# Fitting a minibinder to a NUDIX protein

A phenylalanine sits in a loop of our target, beside strands rich in hydrophobic side chains. That target is a NUDIX domain-containing protein from Lactobacillales.

Here is its sequence: MAYHELEKVELTNMCAIIDEKNQKVLVQERKKSWTGIGFPGGHVEKGEALIPSTIREIKEETGLDISNLKPCGIKDWFEPKKNRRYMVFLYSTTTFSG

And here is our 63-residue starting minibinder: GVYWLDPNTKDKNILLQLLYILLQRRKQDGKMSKDLERILERVKEAMKKQGLTIEDAIKFGQQ

Predicted complex (target, then binder):
């Protein structure tokens, strides 16, 4: 069996929180100089599982408690300048409170 | 900051493409309510108004 080399990976998450009844989605505005709107999320901490990490980040950034997260894929790319892979675990949910 | 956004909005191409991908993947899994289907249709309509095609969103999701 071949041994493979470890790669530096930036593990991140992102969750689309959807208010079905009001037909809206929760977004987060980025800093002023590089304006952009995206779904809230953040980094997966060392030793942290993916779903709990996402729930924690959403609570920290939005104040909402979320559950019933549906995995919606992965978006990833290699960043040669930083010699790392950037990975975004994508989730969505319609179950939130707060 | 953080706020609730109507997906039928202008000049949010990256957001619309990502939202399309997320909703389409839920639809493929058979986990779409009537309300979510309506959001998907509104996202597609907003994309069309901005000259974004479904093919554009698919390519964005494969990067």
């Amino acid at each position: 069996m071949a041994y493979h080399e470890l790669e530096k990976v930036e593990l991140t998450n992102m969750c689309a929180i959807i208010d079905e009844k009001n037909q809206k989605v929760l977004v987060q505005e980025r800093k002023k100089s590089w304006t952009g709107i995206g779904f809230p999320g953040g980094h997966v901490e060392k030793g942290e599982a993916l779903i709990p990490s996402t729930i924690r980040e959403i609570k920290e950034e939005t104040g909402l408690d979320i559950s019933n997260l549906k995995p919606c894929g992965i978006k990833d790319w290699f960043e040669p300048k930083k010699n790392r892979r950037y990975m975004v675990f994508l989730y969505s949910t319609t179950t939130f409170s707060g | 900051g953080v706020y609730w956004l109507d997906p039928n909005t202008k000049d949010k191409n990256i957001l619309l493409q990502l939202l399309y991908i997320l909703l389409q993947r839920r639809k493929q899994d058979g986990k779409m309510s009537k309300d979510l289907e309506r959001i998907l249709e509104r996202v597609k309509e907003a994309m069309k108004k901005q000259g974004l095609t479904i093919e554009d969103a698919i390519k964005f999701g494969q990067q």

The binder has three helices and a short strand, which pairs with the target's backbone at Val25 and Val27. Its first helix covers that phenylalanine, target Phe39. Every structure and binding effect here is computed rather than measured. We compare each trial with the parent, the best design so far.

## Trial 1: L5M/D6E/I39L

Introduce L5M/D6E/I39L and you get no real shift in predicted binding. On the binder's strand, Met5 keeps leucine's backbone hydrogen bond to target Val25 and its contact with Val27. Binder Glu6 reaches target Lys24, and Leu39 stays against target Gln23. These conservative mutations are not carried forward.

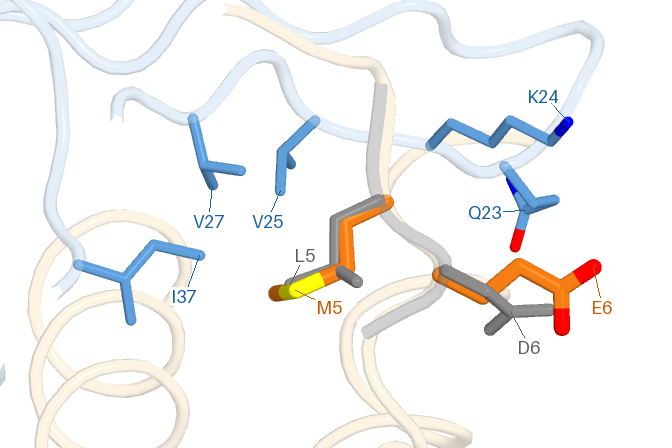
L5M and D6E near target Lys24, Val25 and Val27, with old side chains gray, new ones orange and target residues blue. Each close-up shows one of several predicted models, with close polar atoms joined by dashes; the description keeps to bonds found in a majority of the models.

## Trial 2: L15E/R42I/Q63V

With L15E/R42I/Q63V in place, the binder is predicted to fall far short of the parent. It cannot be placed reliably, so we have no new contacts to read. Binder Leu15 normally lies against target Val27 and Phe39, plausibly a costly place for a charge.

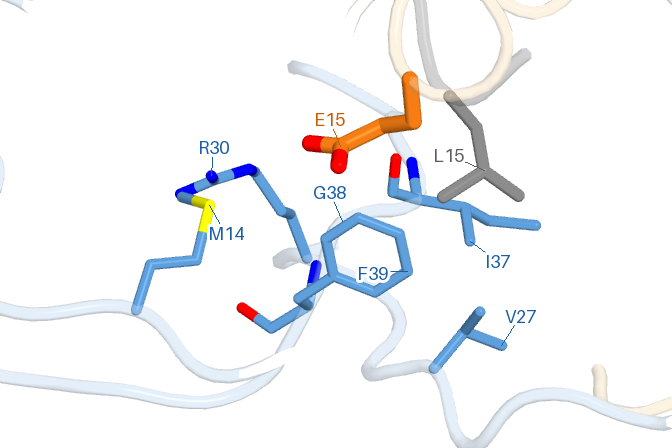
L15E, laid onto the parent's pose, near target Val27 and Phe39.

## Trial 3: L5W/P7L/R38F

We evaluate L5W/P7L/R38F, which neither helps nor hurts modelled binding. Binder Trp5 keeps the strand pairing and touches target Val25 as well as Val27, suggesting room for bulk. Binder Leu7 only grazes the surface, while Phe38 takes over arginine's contact with target Gln23.

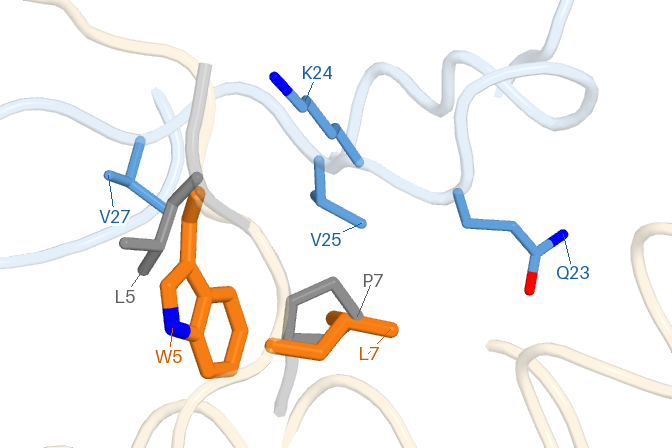
L5W and P7L beside target Gln23, Val25 and Val27.

## Trial 4: K12R/L15A/Q63N

For K12R/L15A/Q63N, the predicted strength of binding shrinks sharply. Binder Ala15 meets target Ile37 but gives up Val27 and Phe39. Binder Arg12 finds no lasting partner, and Asn63 loses a hydrogen bond to target Lys75. Uncovering the hydrophobic patch may explain part of the drop.

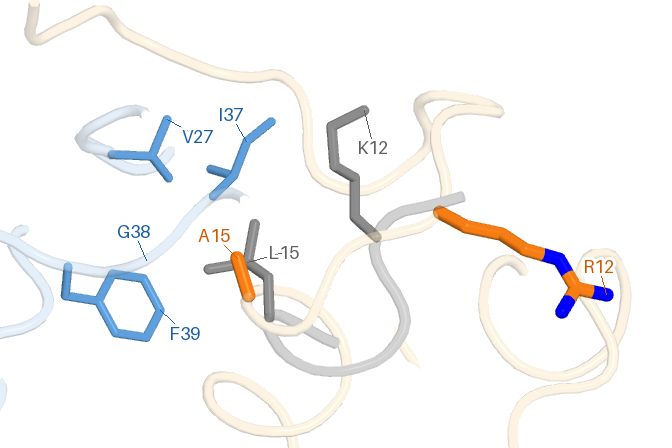
L15A and K12R near target Val27, Ile37 and Phe39.

## Trial 5: V2Q/P7I/L15E

In V2Q/P7I/L15E, the binder's predicted hold is much weaker. On the strand, Gln2 trades contact with target Leu26 for a hydrogen bond to target Glu61. Binder Ile7 remains peripheral, and Glu15 hardly reaches target Phe39. Three large losses now share the removal of binder Leu15, though none isolates it.

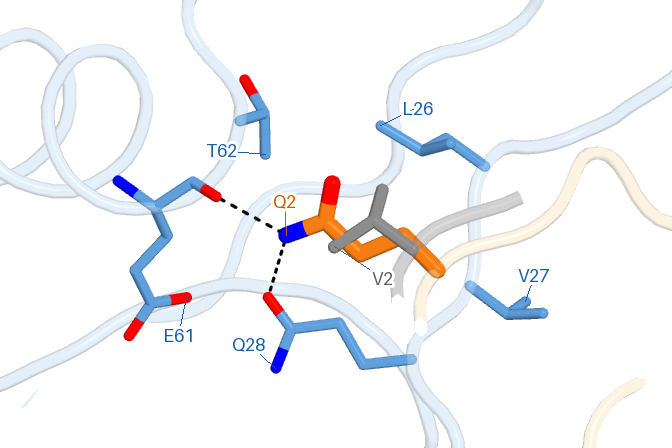
V2Q among target Leu26, Gln28, Glu61 and Thr62.

## Trial 6: Y3T/L5N/L19Y

Introduce Y3T/L5N/L19Y and you get an improvement in predicted binding. Binder Thr3 and Asn5 preserve the strand's backbone bonds, while Tyr19 gives up leucine's contacts with target Val25 and Phe39.

The pose shifts: binder Leu15 leaves its patch, Ile14 settles against target Ile37 and Gly38, and binder Asp6 forms a salt bridge with target Lys24. The gain may come from this reseating, but we cannot credit any one mutation. This becomes the parent.

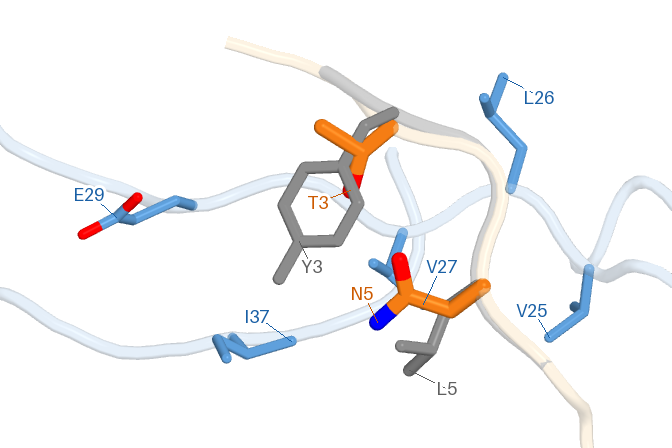
L5N and Y3T along target Val25, Leu26 and Val27.

## Trial 7: N13Q/Q17L/L36I

With N13Q/Q17L/L36I in place, the binder is expected to match the parent. In the first helix, Gln13 skims the surface and Leu17 adds contact with target Leu90. In the second, Ile36 loses target Ile18 and Thr94. Perhaps gains and losses cancel.

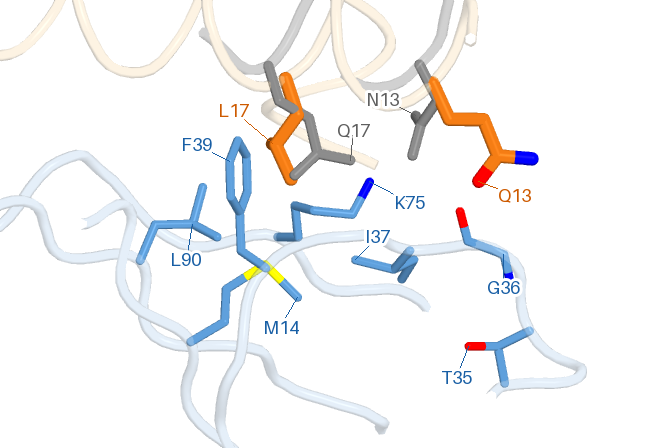
Q17L and N13Q near target Ile37, Phe39 and Leu90.

## Trial 8: N5L/D29E/F60W

We evaluate N5L/D29E/F60W, which helps predicted binding. Binder Leu5 returns a hydrophobic side chain to target Val27. The longer Glu29 keeps the salt bridge to target Lys70 and also lies against it. In the third helix, Trp60 reaches target Met14 as well as Lys75 and Leu90. Any of these could contribute, and all three enter the new parent.

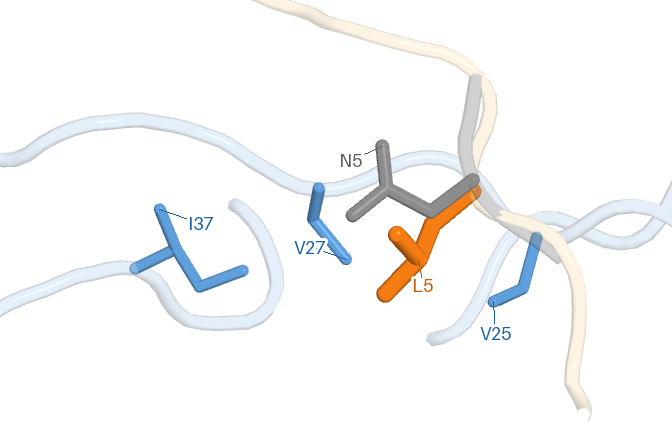
N5L beside target Val25, Val27 and Ile37.

## Trial 9: T3R/L5I/L18F

For T3R/L5I/L18F, the computed strength of binding persists. Binder Arg3 gains a salt bridge to target Glu29, Ile5 adds packing against target Val25, and Phe18 extends to target Ala16 and Ile18. Notice that extra contacts need not bring a gain.

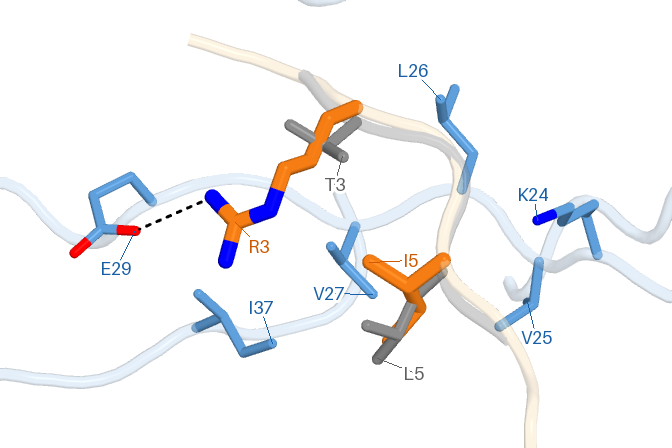
L5I and T3R near target Val25, Val27 and Glu29.

## Trial 10: V2G/L5A/R25E

In V2G/L5A/R25E, the modelled hold is far weaker. Binder Gly2 lacks valine's fit against target Leu26, Gln28 and Thr62, and binder Ala5 no longer reaches target Val27. In the first helix, Glu25 keeps arginine's contacts with target Lys70 and Ser92. Stripping the strand looks the likelier cause, although the charge reversal could matter.

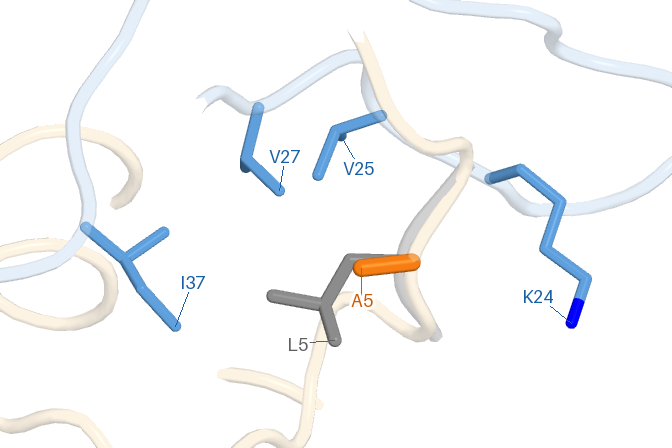
L5A beside target Val25 and Val27.

## Trial 11: W4Y/L18K/W60D

Introduce W4Y/L18K/W60D and you get a steep decline in predicted binding. The binder's Trp4 normally nestles among target Ile17, Leu26, Phe96 and their neighbours. Tyr4 instead bonds to the backbone of target Val27, suggesting a slipped strand. Binder Lys18 brings charge against target Val25 and Phe39, while binder Asp60 gains a salt bridge to target Lys75 but loses Met14 and Leu90. Each could be costly.

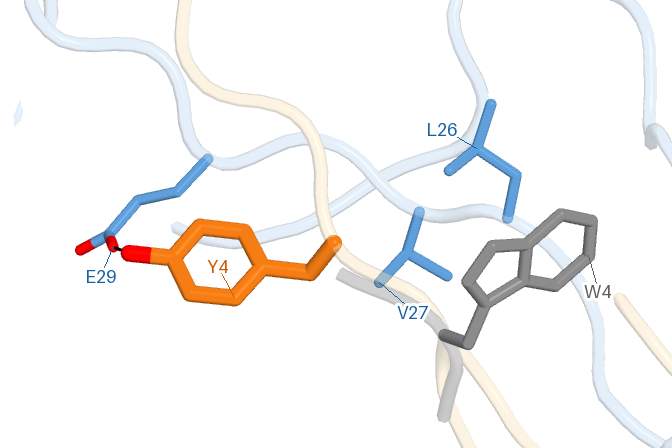
W4Y, with the parent laid onto the new pose, near target Leu26, Val27 and Glu29.

## Trial 12: T3Y/E29D/R42K

With T3Y/E29D/R42K in place, predicted binding matches the parent's. Binder Tyr3 regains packing against target Val27, Asp29 keeps the salt bridge to target Lys70, and Lys42 stays marginal. Two earlier mutations are undone, so neither appears essential now.

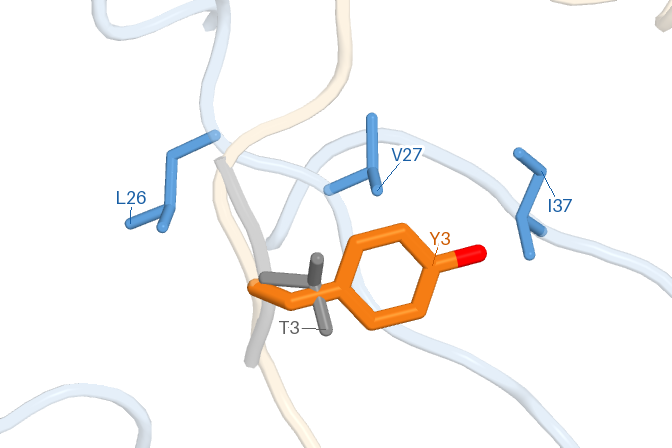
T3Y near target Leu26, Val27 and Ile37.

## Trial 13: W4F/D6N/L18Y

We evaluate W4F/D6N/L18Y, which leaves computed binding about level. Binder Phe4 occupies tryptophan's pocket, missing only target Ile17, and binder Asn6 stays at the fringe. Tyr18 keeps target Val25 and Phe39 covered and adds Ile18, so a ring seems acceptable there.

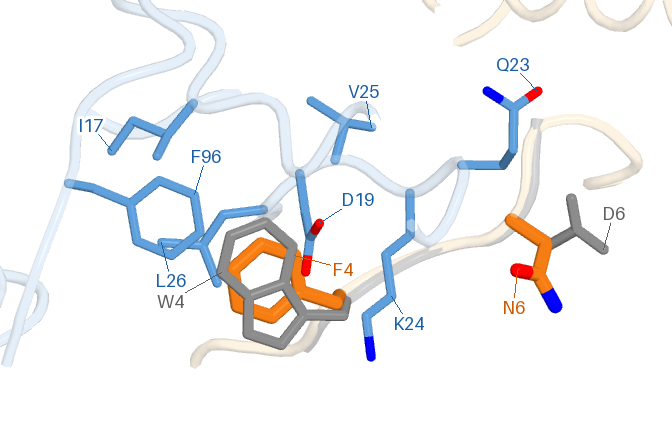
W4F and D6N near target Ile17, Lys24, Leu26 and Phe96.

## Trial 14: D6T/Q17Y/R25D

For D6T/Q17Y/R25D, predicted binding strength shrinks greatly. Binder Thr6 remains peripheral, and Tyr17 adds target Met14 and Leu90, but binder Tyr20 and Ile21 lose target Leu90 and Phe39, respectively. Binder Asp25 forms a salt bridge with target Lys70 but drops the hydrogen bond to Ser92. Crowding by the new ring, or the acid at position 25, may be responsible.

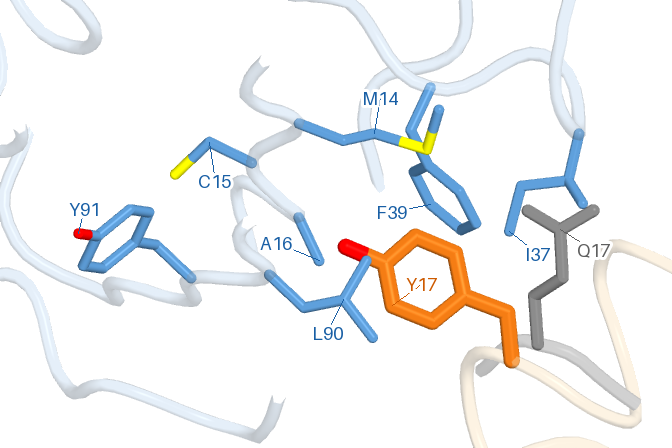
Q17Y among target Met14, Phe39 and Leu90.

## Trial 15: L5I/E29V/L36F

In L5I/E29V/L36F, the predicted hold is essentially unchanged. Binder Ile5 maintains the strand pairing, Val29 touches target Lys70 without a salt bridge, and Phe36 loses target Ile18 and Thr94. Those lost interactions seem dispensable in this combination.

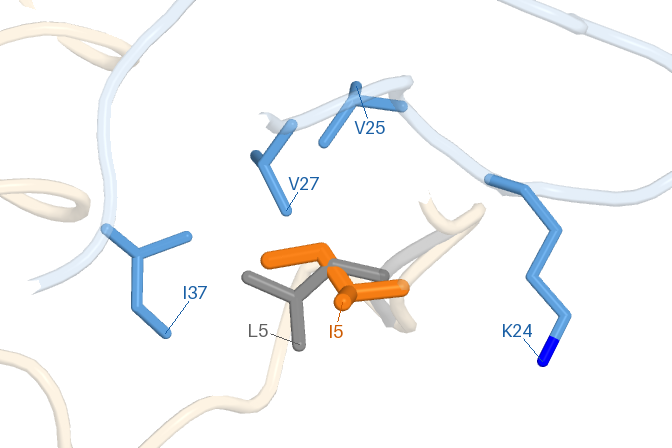
L5I beside target Val25 and Val27.

## Trial 16: W4M/Q17I/Q63N

Introduce W4M/Q17I/Q63N and you get no appreciable shift in modelled binding. Flexible, hydrophobic Met4 retains most of tryptophan's partners, so the pocket apparently does not require a ring. Binder Ile17 stays on target Phe39, and binder Asn63 remains at the edge.

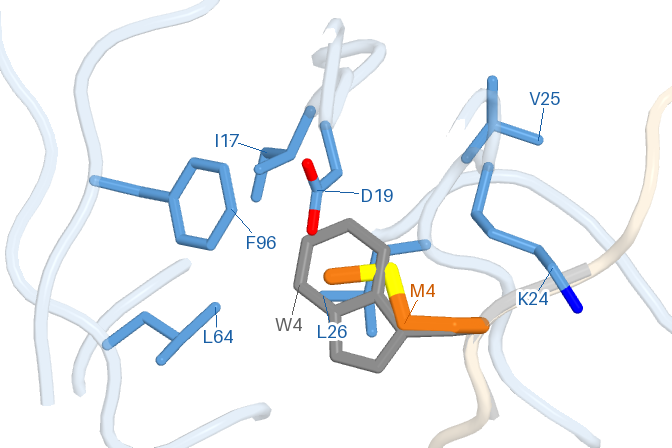
W4M among target Ile17, Leu26 and Phe96.

## Trial 17: P7G/L22I/Q24D

With P7G/L22I/Q24D in place, the binder is predicted to underperform the parent by a wide margin. Binder Gly7 loses target Gln23, Ile22 loses a faint touch on target Ile18, and Asp24 draws back from target Cys72. These small changes hardly explain the drop. Glycine may loosen the loop, and aspartate may destabilize the helix.

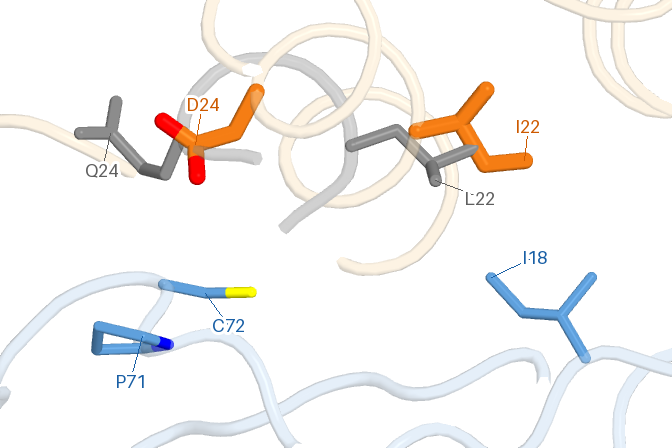
Q24D and L22I near target Ile18, Pro71 and Cys72.

## Trial 18: L18F/L36M/R42Q

We evaluate L18F/L36M/R42Q, which neither helps nor hurts expected binding. Binder Phe18 adds target Ile18, Met36 preserves leucine's contacts, and Gln42 hydrogen-bonds to target Gln23. The hydrophobic coverage survives, and the parent stays.

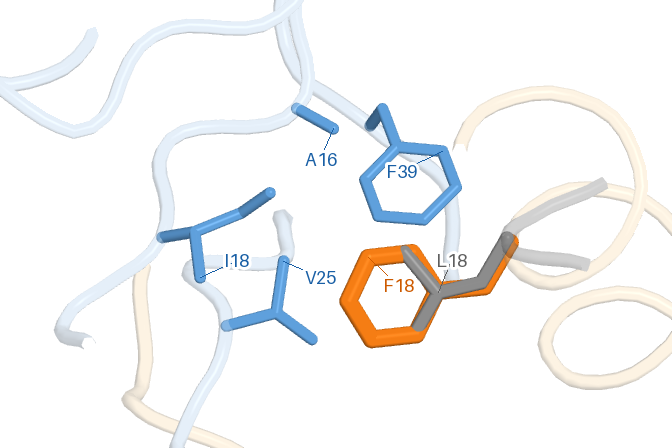
L18F among target Ile18, Val25 and Phe39.

## What this target wants

The best design comes from trial 8: GVTWLDPNTKDKNILLQLYYILLQRRKQEGKMSKDLERILERVKEAMKKQGLTIEDAIKWGQQ

It carries Y3T/L19Y/D29E/F60W, with position 5 back at leucine, and is predicted to bind far better than the start, with a confidently modelled interface.

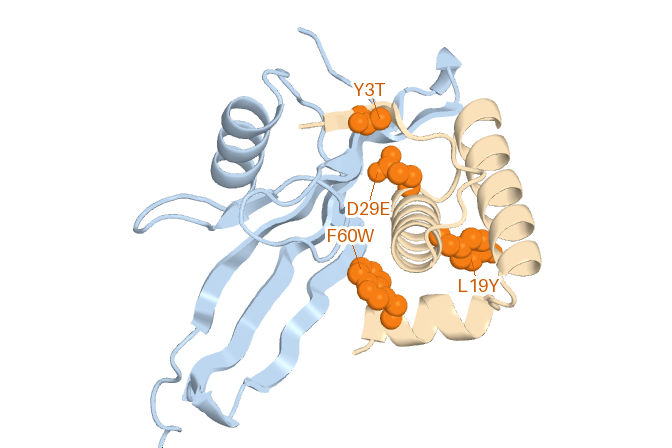
The final complex, with the target pale blue, the binder pale orange and side chains that differ from the start as orange spheres.

The predictions favor a binder strand paired with target Val25 and Val27 and furnished with hydrophobic side chains: valine at position 2, tryptophan, phenylalanine or methionine at 4, and leucine or isoleucine at the fairly tolerant position 5.

They also favor a helix covering target Phe39. Binder Leu15 shares that job in the starting pose; in the final one, it falls mainly to Ile14, Ile21 and a leucine or aromatic residue at 18. Further along, binder Gln24 meets target Cys72, Arg25 hydrogen-bonds to target Ser92, and Trp60 spans target Met14, Lys75 and Leu90.

Because mutations come in groups, the cautions are inferences. The predictions argue against charges on the hydrophobic patch, tiny side chains on the strand, and acids at binder positions 24, 25 and 60. They favor preserving hydrophobic coverage over simply adding salt bridges.